# Shaping a nanobody against ribosomal protein uL13

A tyrosine stands on a helix of the bacterial large ribosomal subunit protein uL13, its ring offering both a greasy face and a polar tip. Around it lies the site addressed here by a 117-residue nanobody. Every structure and outcome below is computed from modelled interfaces, and none is measured.

Target sequence: MKTHQPKIAEIQRNWHLMDASKEPLGRLASSAAYLLIGKQRIDYAPNYDMGDYVVVNNAEKVNVTGKKSSQKVYRSHSGYPGGFKEVTFKRLLEKKPEEIIRKAVFGMLPDNRLKKFRMKRLMIVRDGSNPYADKFNNK

Starting nanobody: DVQLVESGGGVVQPGGSLRLSCVASGYTDSINLMGWYRQAPGKEREKVAHILSFGSTGYADSAKGRFTISRDESKNTVYLQMNSLRPEDTAAYYCRAMGLGPDSDYWGQGTLVTVSS

Backbone model:
């Protein structure tokens, strides 16, 4: 081994609060993915799970650039003949804003064995509250 | 496709102050972190400070309490205010910008800071 590798017991994960209303969805998701990967850490190593926890609040106020919010269609494949279903971004935002953010972050993380662990550290809150406040205060 | 231009380096007496600037241009929407690194002659390049796109900051122990990183989002500019400078702060100071992709790691050409007694 030519470089120091962090020990598992030395990993102390930080908690970050992000406000979905303050940046466009793409920038929000990119920054969340960056923190979940842990690239901001001095001791970052790409083959270790060094990522932090991310809480995104105000998910219902998530912002997209320009006119695409009313025109964008999220498609799901149901597998049924004639069961094809289209959901506009506006409808999905009203019903499941958390899913919009979760899908964006998922698409920005590398497809490797760490992805599921990184996604588990992403907490998305519809309103402006922080139900994880105790985590920020003590460890 | 991101270009970083540093400025503000120079010669200063111990105890003095300098403010470094780094202007980012090009495809900056993909950048999640900007920061300052330094390299003294004969030493490895080391992190000094960083700022995340949401404003959160971090500092190396050698910089805490003396240096402040800040960002002007409207100008794509990151600043390093360096106070109480010491001779050991003498180094080339480099701006760095990083994003998610493996190729999203950009460096400026550096600005020299000399603290001479």
């Amino acid at each position: 081994m030519k470089t120091h590798q962090p020990k598992i017991a030395e990993i102390q994960r930080n908690w970050h609060l992000m406000d979905a209303s303050k940046e466009p969805l793409g920038r929000l998701a990119s920054s969340a993915a960056y923190l979940l990967i842990g690239k901001q850490r001095i001791d970052y190593a790409p083959n270790y799970d060094m990522g932090d926890y991310v809480v995104v609040n105000n998910a219902e106020k998530v912002n997209v650039t320009g006119k695409k919010s009313s025109q964008k269609v999220y498609r799901s494949h149901s597998g049924y003949p004639g069961g094809f279903k289209e959901v506009t971004f506006k409808r999905l935002l009203e019903k499941k804003p958390e899913e919009i953010i979760r899908k964006a972050v998922f698409g920005m993380l590398p497809d490797n064995r760490l992805k599921k662990f990184r996604m588990k550290r992403l907490m998305i809150v519809r309103d402006g509250s922080n139900p994880y406040a105790d985590k920020f205060n003590n460890k | 496709d991101v270009q970083l231009v540093e400025s503000g380096g120079g010669v200063v007496q111990p105890g003095g102050s300098l403010r470094l600037s780094c202007v980012a241009s090009g495809y900056t929407d993909s950048i999640n972190l900007m920061g300052w690194y330094r390299q003294a002659p004969g030493k490895e390049r080391e992190k000094v400070a960083h700022i995340l796109s949401f404003g959160s900051t971090g500092y190396a122990d050698s910089a805490k309490g003396r240096f402040t990183i800040s960002r002007d989002e409207s100008k794509n500019t990151v600043y390093l205010q360096m106070n109480s400078l010491r001779p050991e702060d003498t180094a080339a100071y480099y701006c760095r910008a990083m994003g998610l992709g493996p190729d999203s790691d950009y460096w400026g050409q550096g600005t020299l800071v000399t603290v001479s007694s």

Residues are numbered sequentially along each chain, with no antibody numbering scheme. Each variant is made from the current lead and compared with it, beginning with the starting design.

## 1. G99->S

The binder's G99, in CDR3, hydrogen-bonds through its backbone to target K39. Would serine here make binding worse or better?

Far worse, the prediction says, and the binder finds no reliable placement. The loop may need glycine's flexibility, or lack room for a side chain.

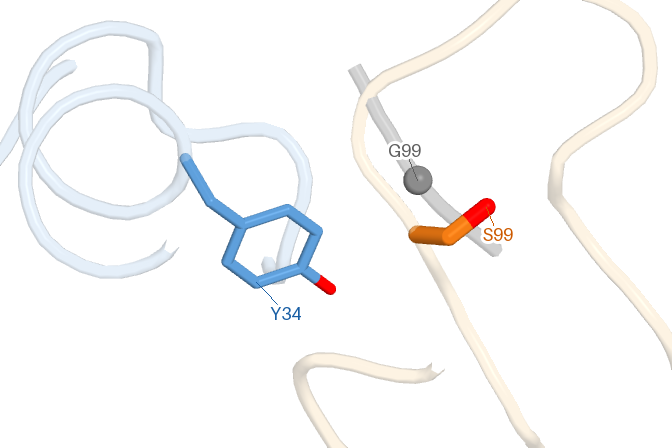
G99->S near target Y34, with the old side chain gray, the new one orange and target residues blue. Here and below, any dashes link polar atoms that lie close in one sampled model; the text follows the consensus of the predictions, so the two can differ.

## 2. S53->G

In CDR2, the binder's S53 hydrogen-bonds to target S31. Is glycine a favourable replacement?

No, it is predicted to be unfavourable, and the docking becomes uncertain. Losing the hydroxyl probably costs that bond and may loosen the loop.

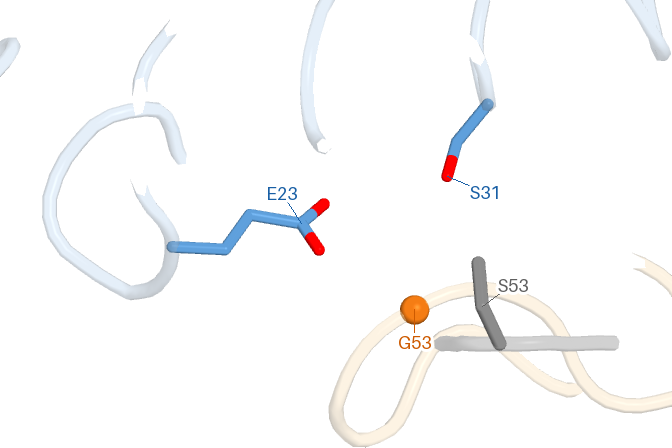
S53->G beside target E23 and S31.

## 3. F54->A + G99->Y

The binder's F54, in CDR2, rests against target M18 and S31, while its G99 bonds to target K39. Would alanine and tyrosine strengthen the grip?

No, the modelled grip is much weaker, with no dependable pose. Removing one ring may leave a gap and adding another may crowd CDR3, but the effects cannot be separated.

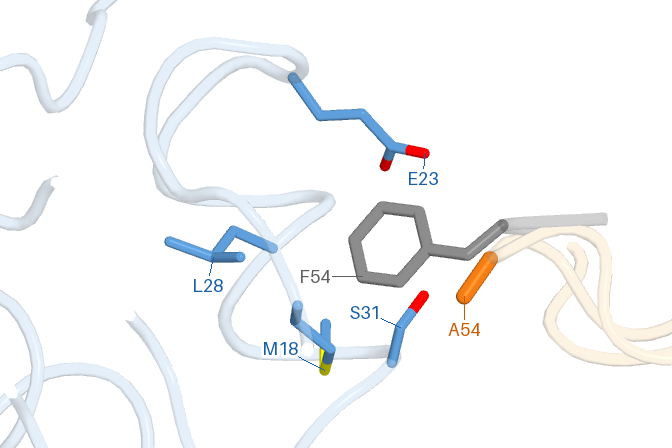
F54->A laid onto the earlier design's pose, with target M18, E23, L28 and S31.

## 4. N32->D

In CDR1, the binder's N32 hydrogen-bonds to target S30 and lies against the helix tyrosine, Y34. Would aspartate hurt or help?

It hurts predicted binding badly, leaving the placement unresolved. Aspartate keeps the shape but brings a charge, which may be costly to bury beside the ring.

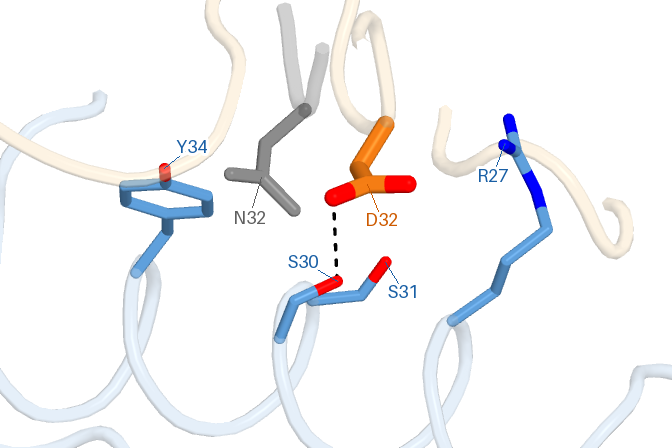
N32->D among target R27, S30, S31 and Y34.

## 5. G99->S + L100->R

The binder's G99 and L100 both make backbone bonds to target K39, and the leucine nestles among target S30, A33, Y34 and M108. Could serine and arginine be a favourable pair?

They are computed to be strongly unfavourable, and no convincing complex forms. A charge seems ill suited to this mostly nonpolar pocket, though the serine alone was already enough for a large loss.

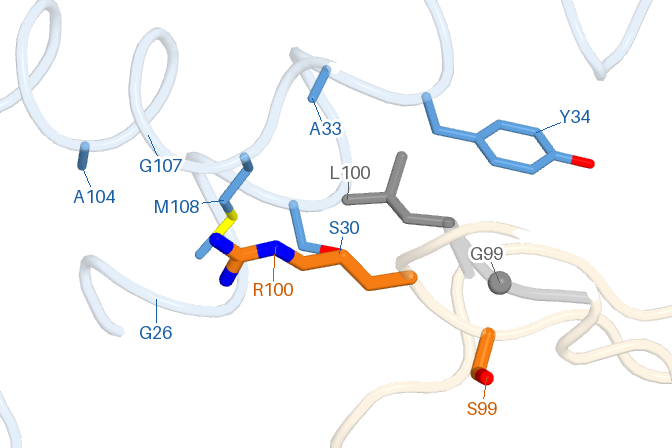
G99->S + L100->R laid onto the earlier design's pose, with target residues including A33, Y34 and M108.

## 6. L52->Y

The binder's L52, in CDR2, touches target Y34 and L35. Would tyrosine tighten the hold?

Yes, predicted binding strengthens, and this variant becomes the current lead. The tyrosine keeps both contacts and also reaches target H16 on a strand, so the gain probably comes from covering more surface.

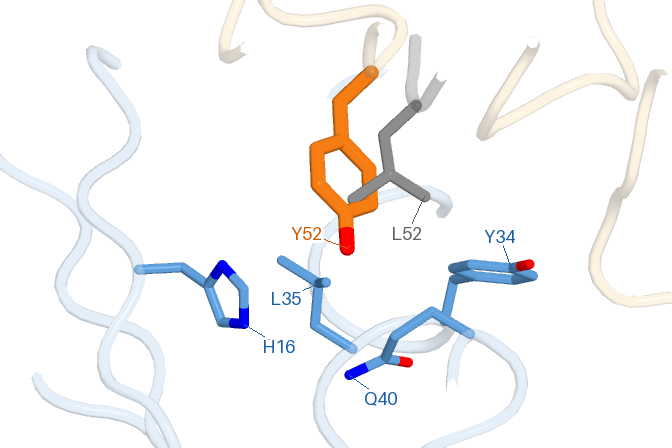
L52->Y with target H16, Y34, L35 and Q40.

## 7. L33->F + G99->V

The binder's L33, in CDR1, leans on target Y34 and Q40, and its G99 bonds to target K39. Would two bulkier residues bind worse or better?

Far worse in the model, which cannot settle on a pose. Every variant replacing G99 has fared this way, so the phenylalanine's own effect is unknown.

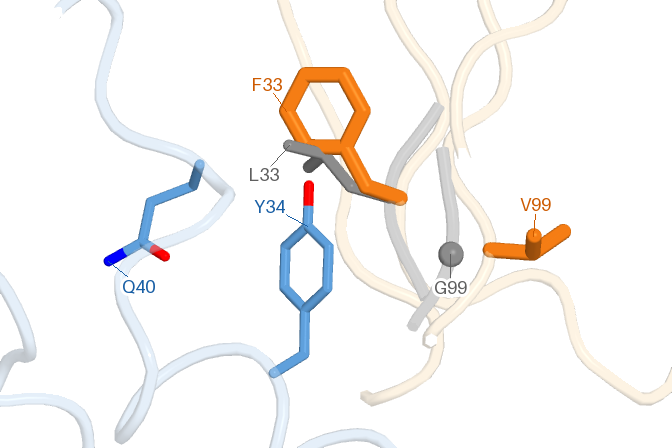
L33->F + G99->V laid onto the earlier design's pose, near target Y34 and Q40.

## 8. Y52->H

The binder's Y52 now spans target H16, Y34 and L35. Is histidine a favourable substitute?

No, predicted binding falls sharply and the placement becomes doubtful. Both leucine and tyrosine hold a pose here, suggesting that histidine is too polar for the patch around target L35.

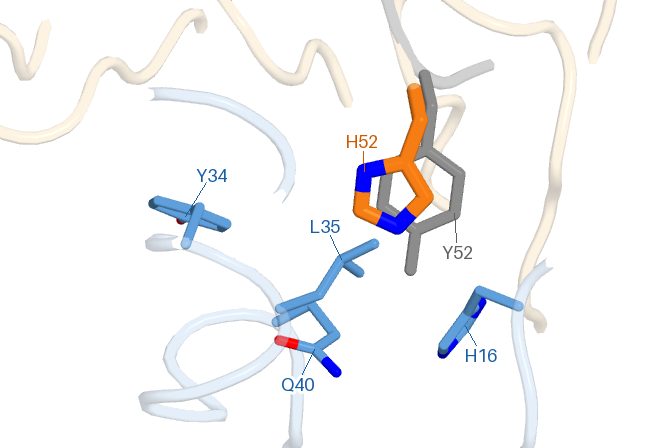
Y52->H with target H16, Y34, L35 and Q40.

## 9. N32->M + F54->M

In the current lead, binder N32 bonds to target S30 and S31 and touches Y34, while binder F54 covers target M18, S31 and L35. Would two methionines grip harder?

No, the expected grip is far weaker, and no trustworthy arrangement emerges. Methionine supplies neither the amide's hydrogen bonds nor the ring's flat face, and either loss could matter.

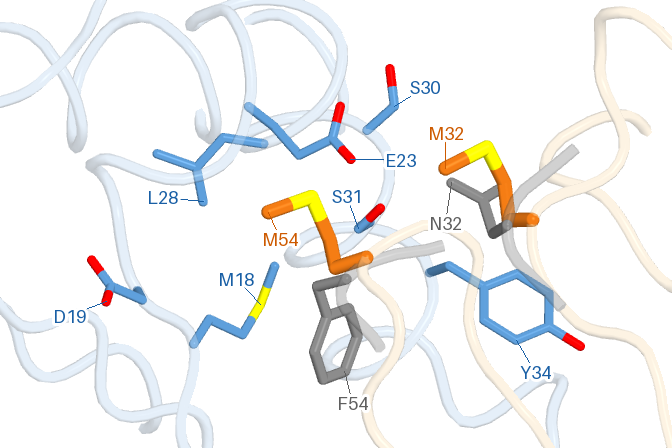
N32->M + F54->M with target residues including M18, S30, S31 and Y34.

## 10. S56->E

The binder's S56, in CDR2, has no lasting contact with the target. Would glutamate make binding worse or better?

Better, by the prediction, and the variant becomes the current lead. E56 hydrogen-bonds to target H16 and lies against it. The longer side chain apparently bridges a gap that serine cannot, bringing a carboxylate to a ring that can donate a hydrogen bond.

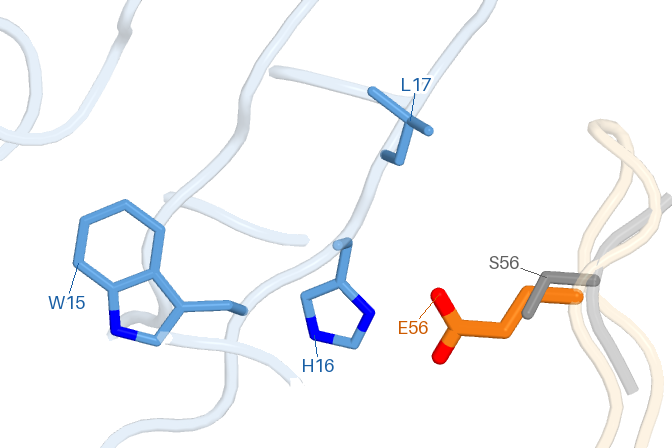
S56->E beside target W15, H16 and L17.

## 11. Y52->L + M98->G

The binder's Y52 contacts target H16, Y34 and L35, and its M98, in CDR3, presses on target Y34. Is shrinking both favourable?

Yes, strongly so in the prediction, and the current lead now carries E56 and G98, with L52 restored. The leucine touches only target L35, and the glycine just grazes Y34. Elsewhere, binder framework residues Y37 and R45 meet target I42, and binder R96 bonds to the backbone of target K39.

Removing bulk may let the nanobody settle against this target loop, though neither change can be credited alone.

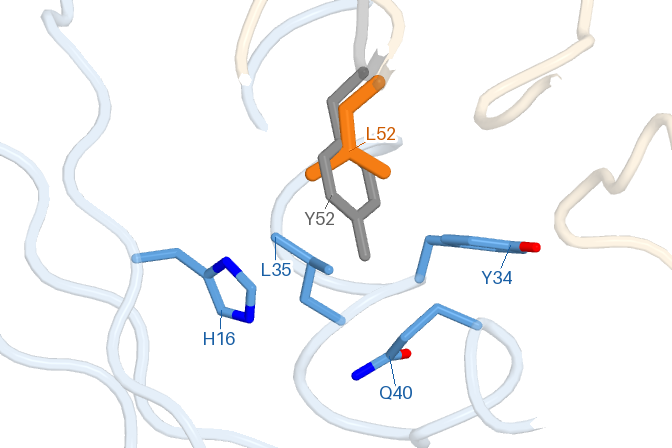
Y52->L with target H16, Y34, L35 and Q40.

## 12. N32->D

Binder N32 still bonds to target S30 and rests on Y34. Would aspartate strengthen the grip in this new setting?

No, the modelled grip weakens, although this time the pose holds. D32 keeps both contacts and adds bonds to the side chain and backbone of target S31. The contacts do not explain the loss, but the cost of burying a charge would fit both aspartate variants.

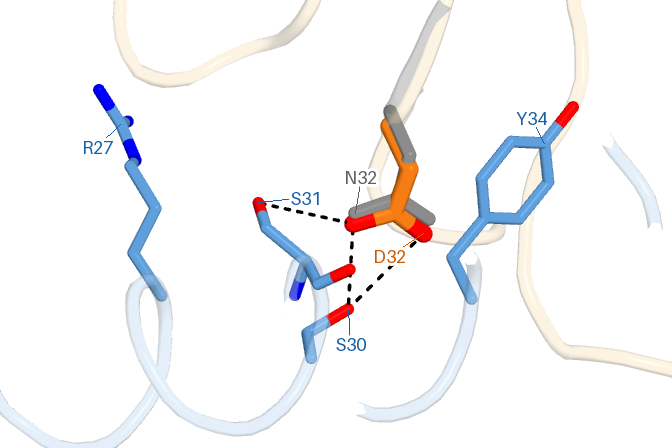
N32->D among target R27, S30, S31 and Y34.

## 13. L100->T

Binder L100 fills the pocket formed by target S30, A33, Y34 and M108. Would threonine do worse or better?

Worse, according to the prediction. T100 keeps the backbone bond to target K39 and gains a bond to the backbone of target S30, but the packing disappears. A polar contact seems poor payment for an emptied hydrophobic pocket.

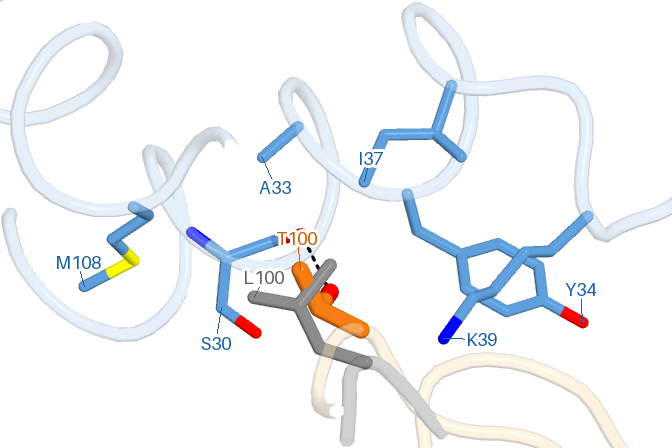
L100->T with target S30, A33, Y34, I37, K39 and M108.

## 14. S30->M + F54->M

The binder's own S30, in CDR1, only brushes target R27, while its F54 covers target M18, S31 and L35. Is methionine at both positions favourable?

No, the computed loss is large. Binder M30 finds no stable partner, and M54 retains only target M18. The missing ring is the likelier cause, though F54 is never changed alone.

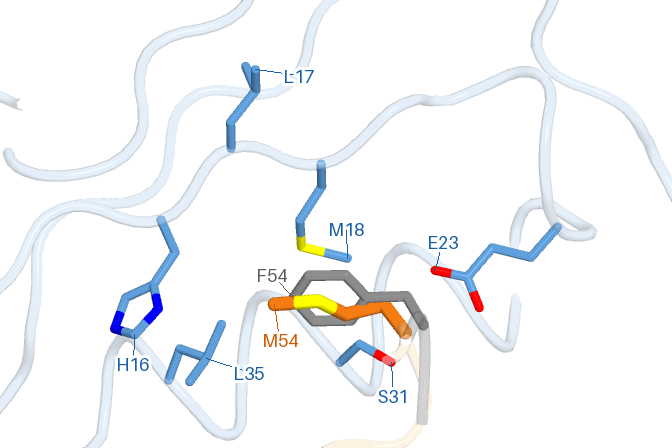
F54->M with target residues including M18, S31 and L35.

## 15. R96->S

At the base of CDR3, binder R96 hydrogen-bonds to the backbone of target K39 and Q40. Would serine firm up the hold?

No, predicted binding is far weaker. S96 no longer reaches the target, binder Y37 and R45 leave target I42, and binder G101 loses its backbone bond to target K39. In exchange, binder K47 contacts target Q40 and I42, and binder N32 bonds to the backbone of target S30.

These gains do not compensate, suggesting that the long arginine anchors this whole side of the interface.

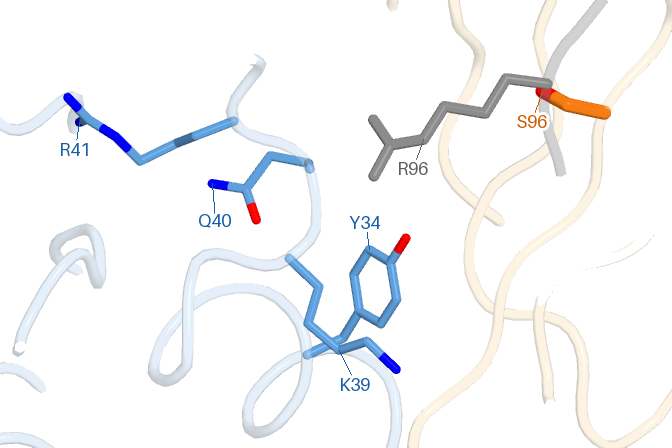
R96->S with target Y34, K39, Q40 and R41.

## 16. S53->G

Binder S53 still bonds to target S31. With the current lead's other contacts in place, would glycine be worse or better?

Worse again in the model. The complex holds together, but G53 makes no persistent contact, which supports a role for the serine hydroxyl.

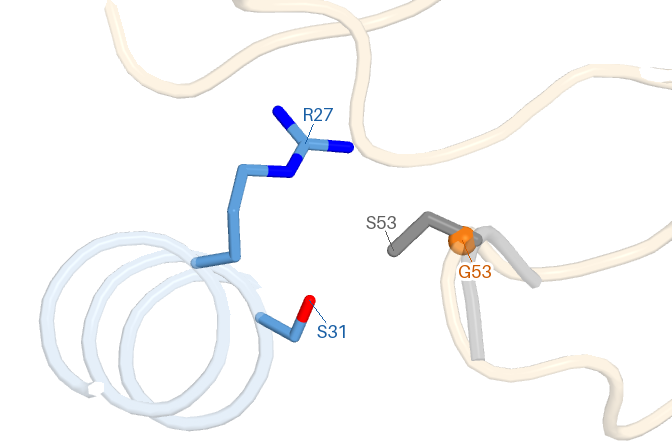
S53->G near target R27 and S31.

## 17. D29->E + S30->R

In CDR1, binder D29 bonds through its backbone to target R27, which binder S30 scarcely reaches. Are glutamate and arginine favourable here?

They are predicted to be about neutral, so the current lead stays. E29 keeps the backbone bond, R30 finds no regular partner, and binder N32 gains a bond to target S31. These two side chains probably face mostly solvent.

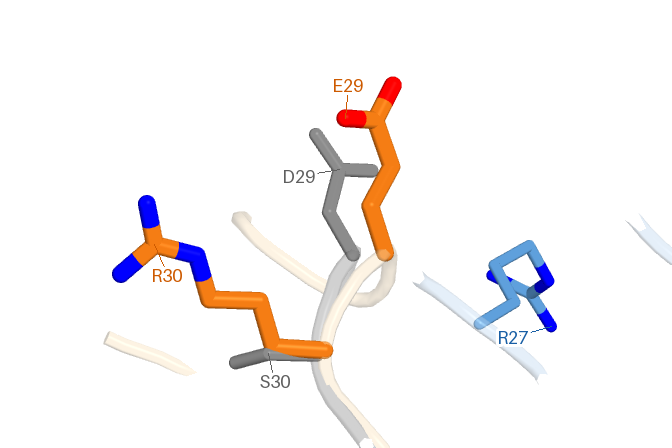
D29->E + S30->R beside target R27.

## What this target wants

The best design is variant 11, which differs from the start by S56->E + M98->G. It is predicted to bind far better than the start, with a confidently modelled interface.

Final nanobody: DVQLVESGGGVVQPGGSLRLSCVASGYTDSINLMGWYRQAPGKEREKVAHILSFGETGYADSAKGRFTISRDESKNTVYLQMNSLRPEDTAAYYCRAGGLGPDSDYWGQGTLVTVSS

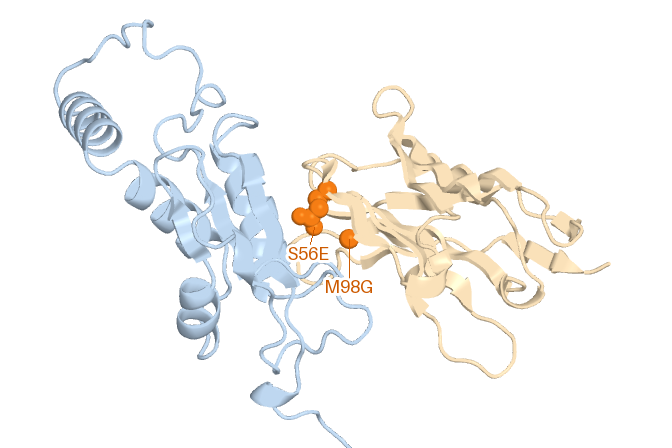
The final complex, with the target pale blue, the binder pale orange and the side chains that differ from the start as orange spheres.

Around target Y34 and its helix, the predictions favor nonpolar packing from binder L100 and L33, with a neutral amide at binder position 32 and a hydroxyl at 53 bonding to target S30 and S31. Toward target L35 and M18, they favor leucine or tyrosine at binder position 52 and probably an aromatic ring at 54. Glutamate at 56 suits target H16.

Along the target loop from K39 to I42, they favor arginine at binder position 96, glycine at 99, and glycine at 98 when paired with L52. That combination accompanies framework packing on target I42.

They disfavor a side chain at binder position 99, aspartate at 32, histidine at 52, a small polar residue at 96 or 100, and loss of the hydroxyl at 53. In these models, an extra hydrogen bond does not pay when it comes with lost packing or an ill-placed charge.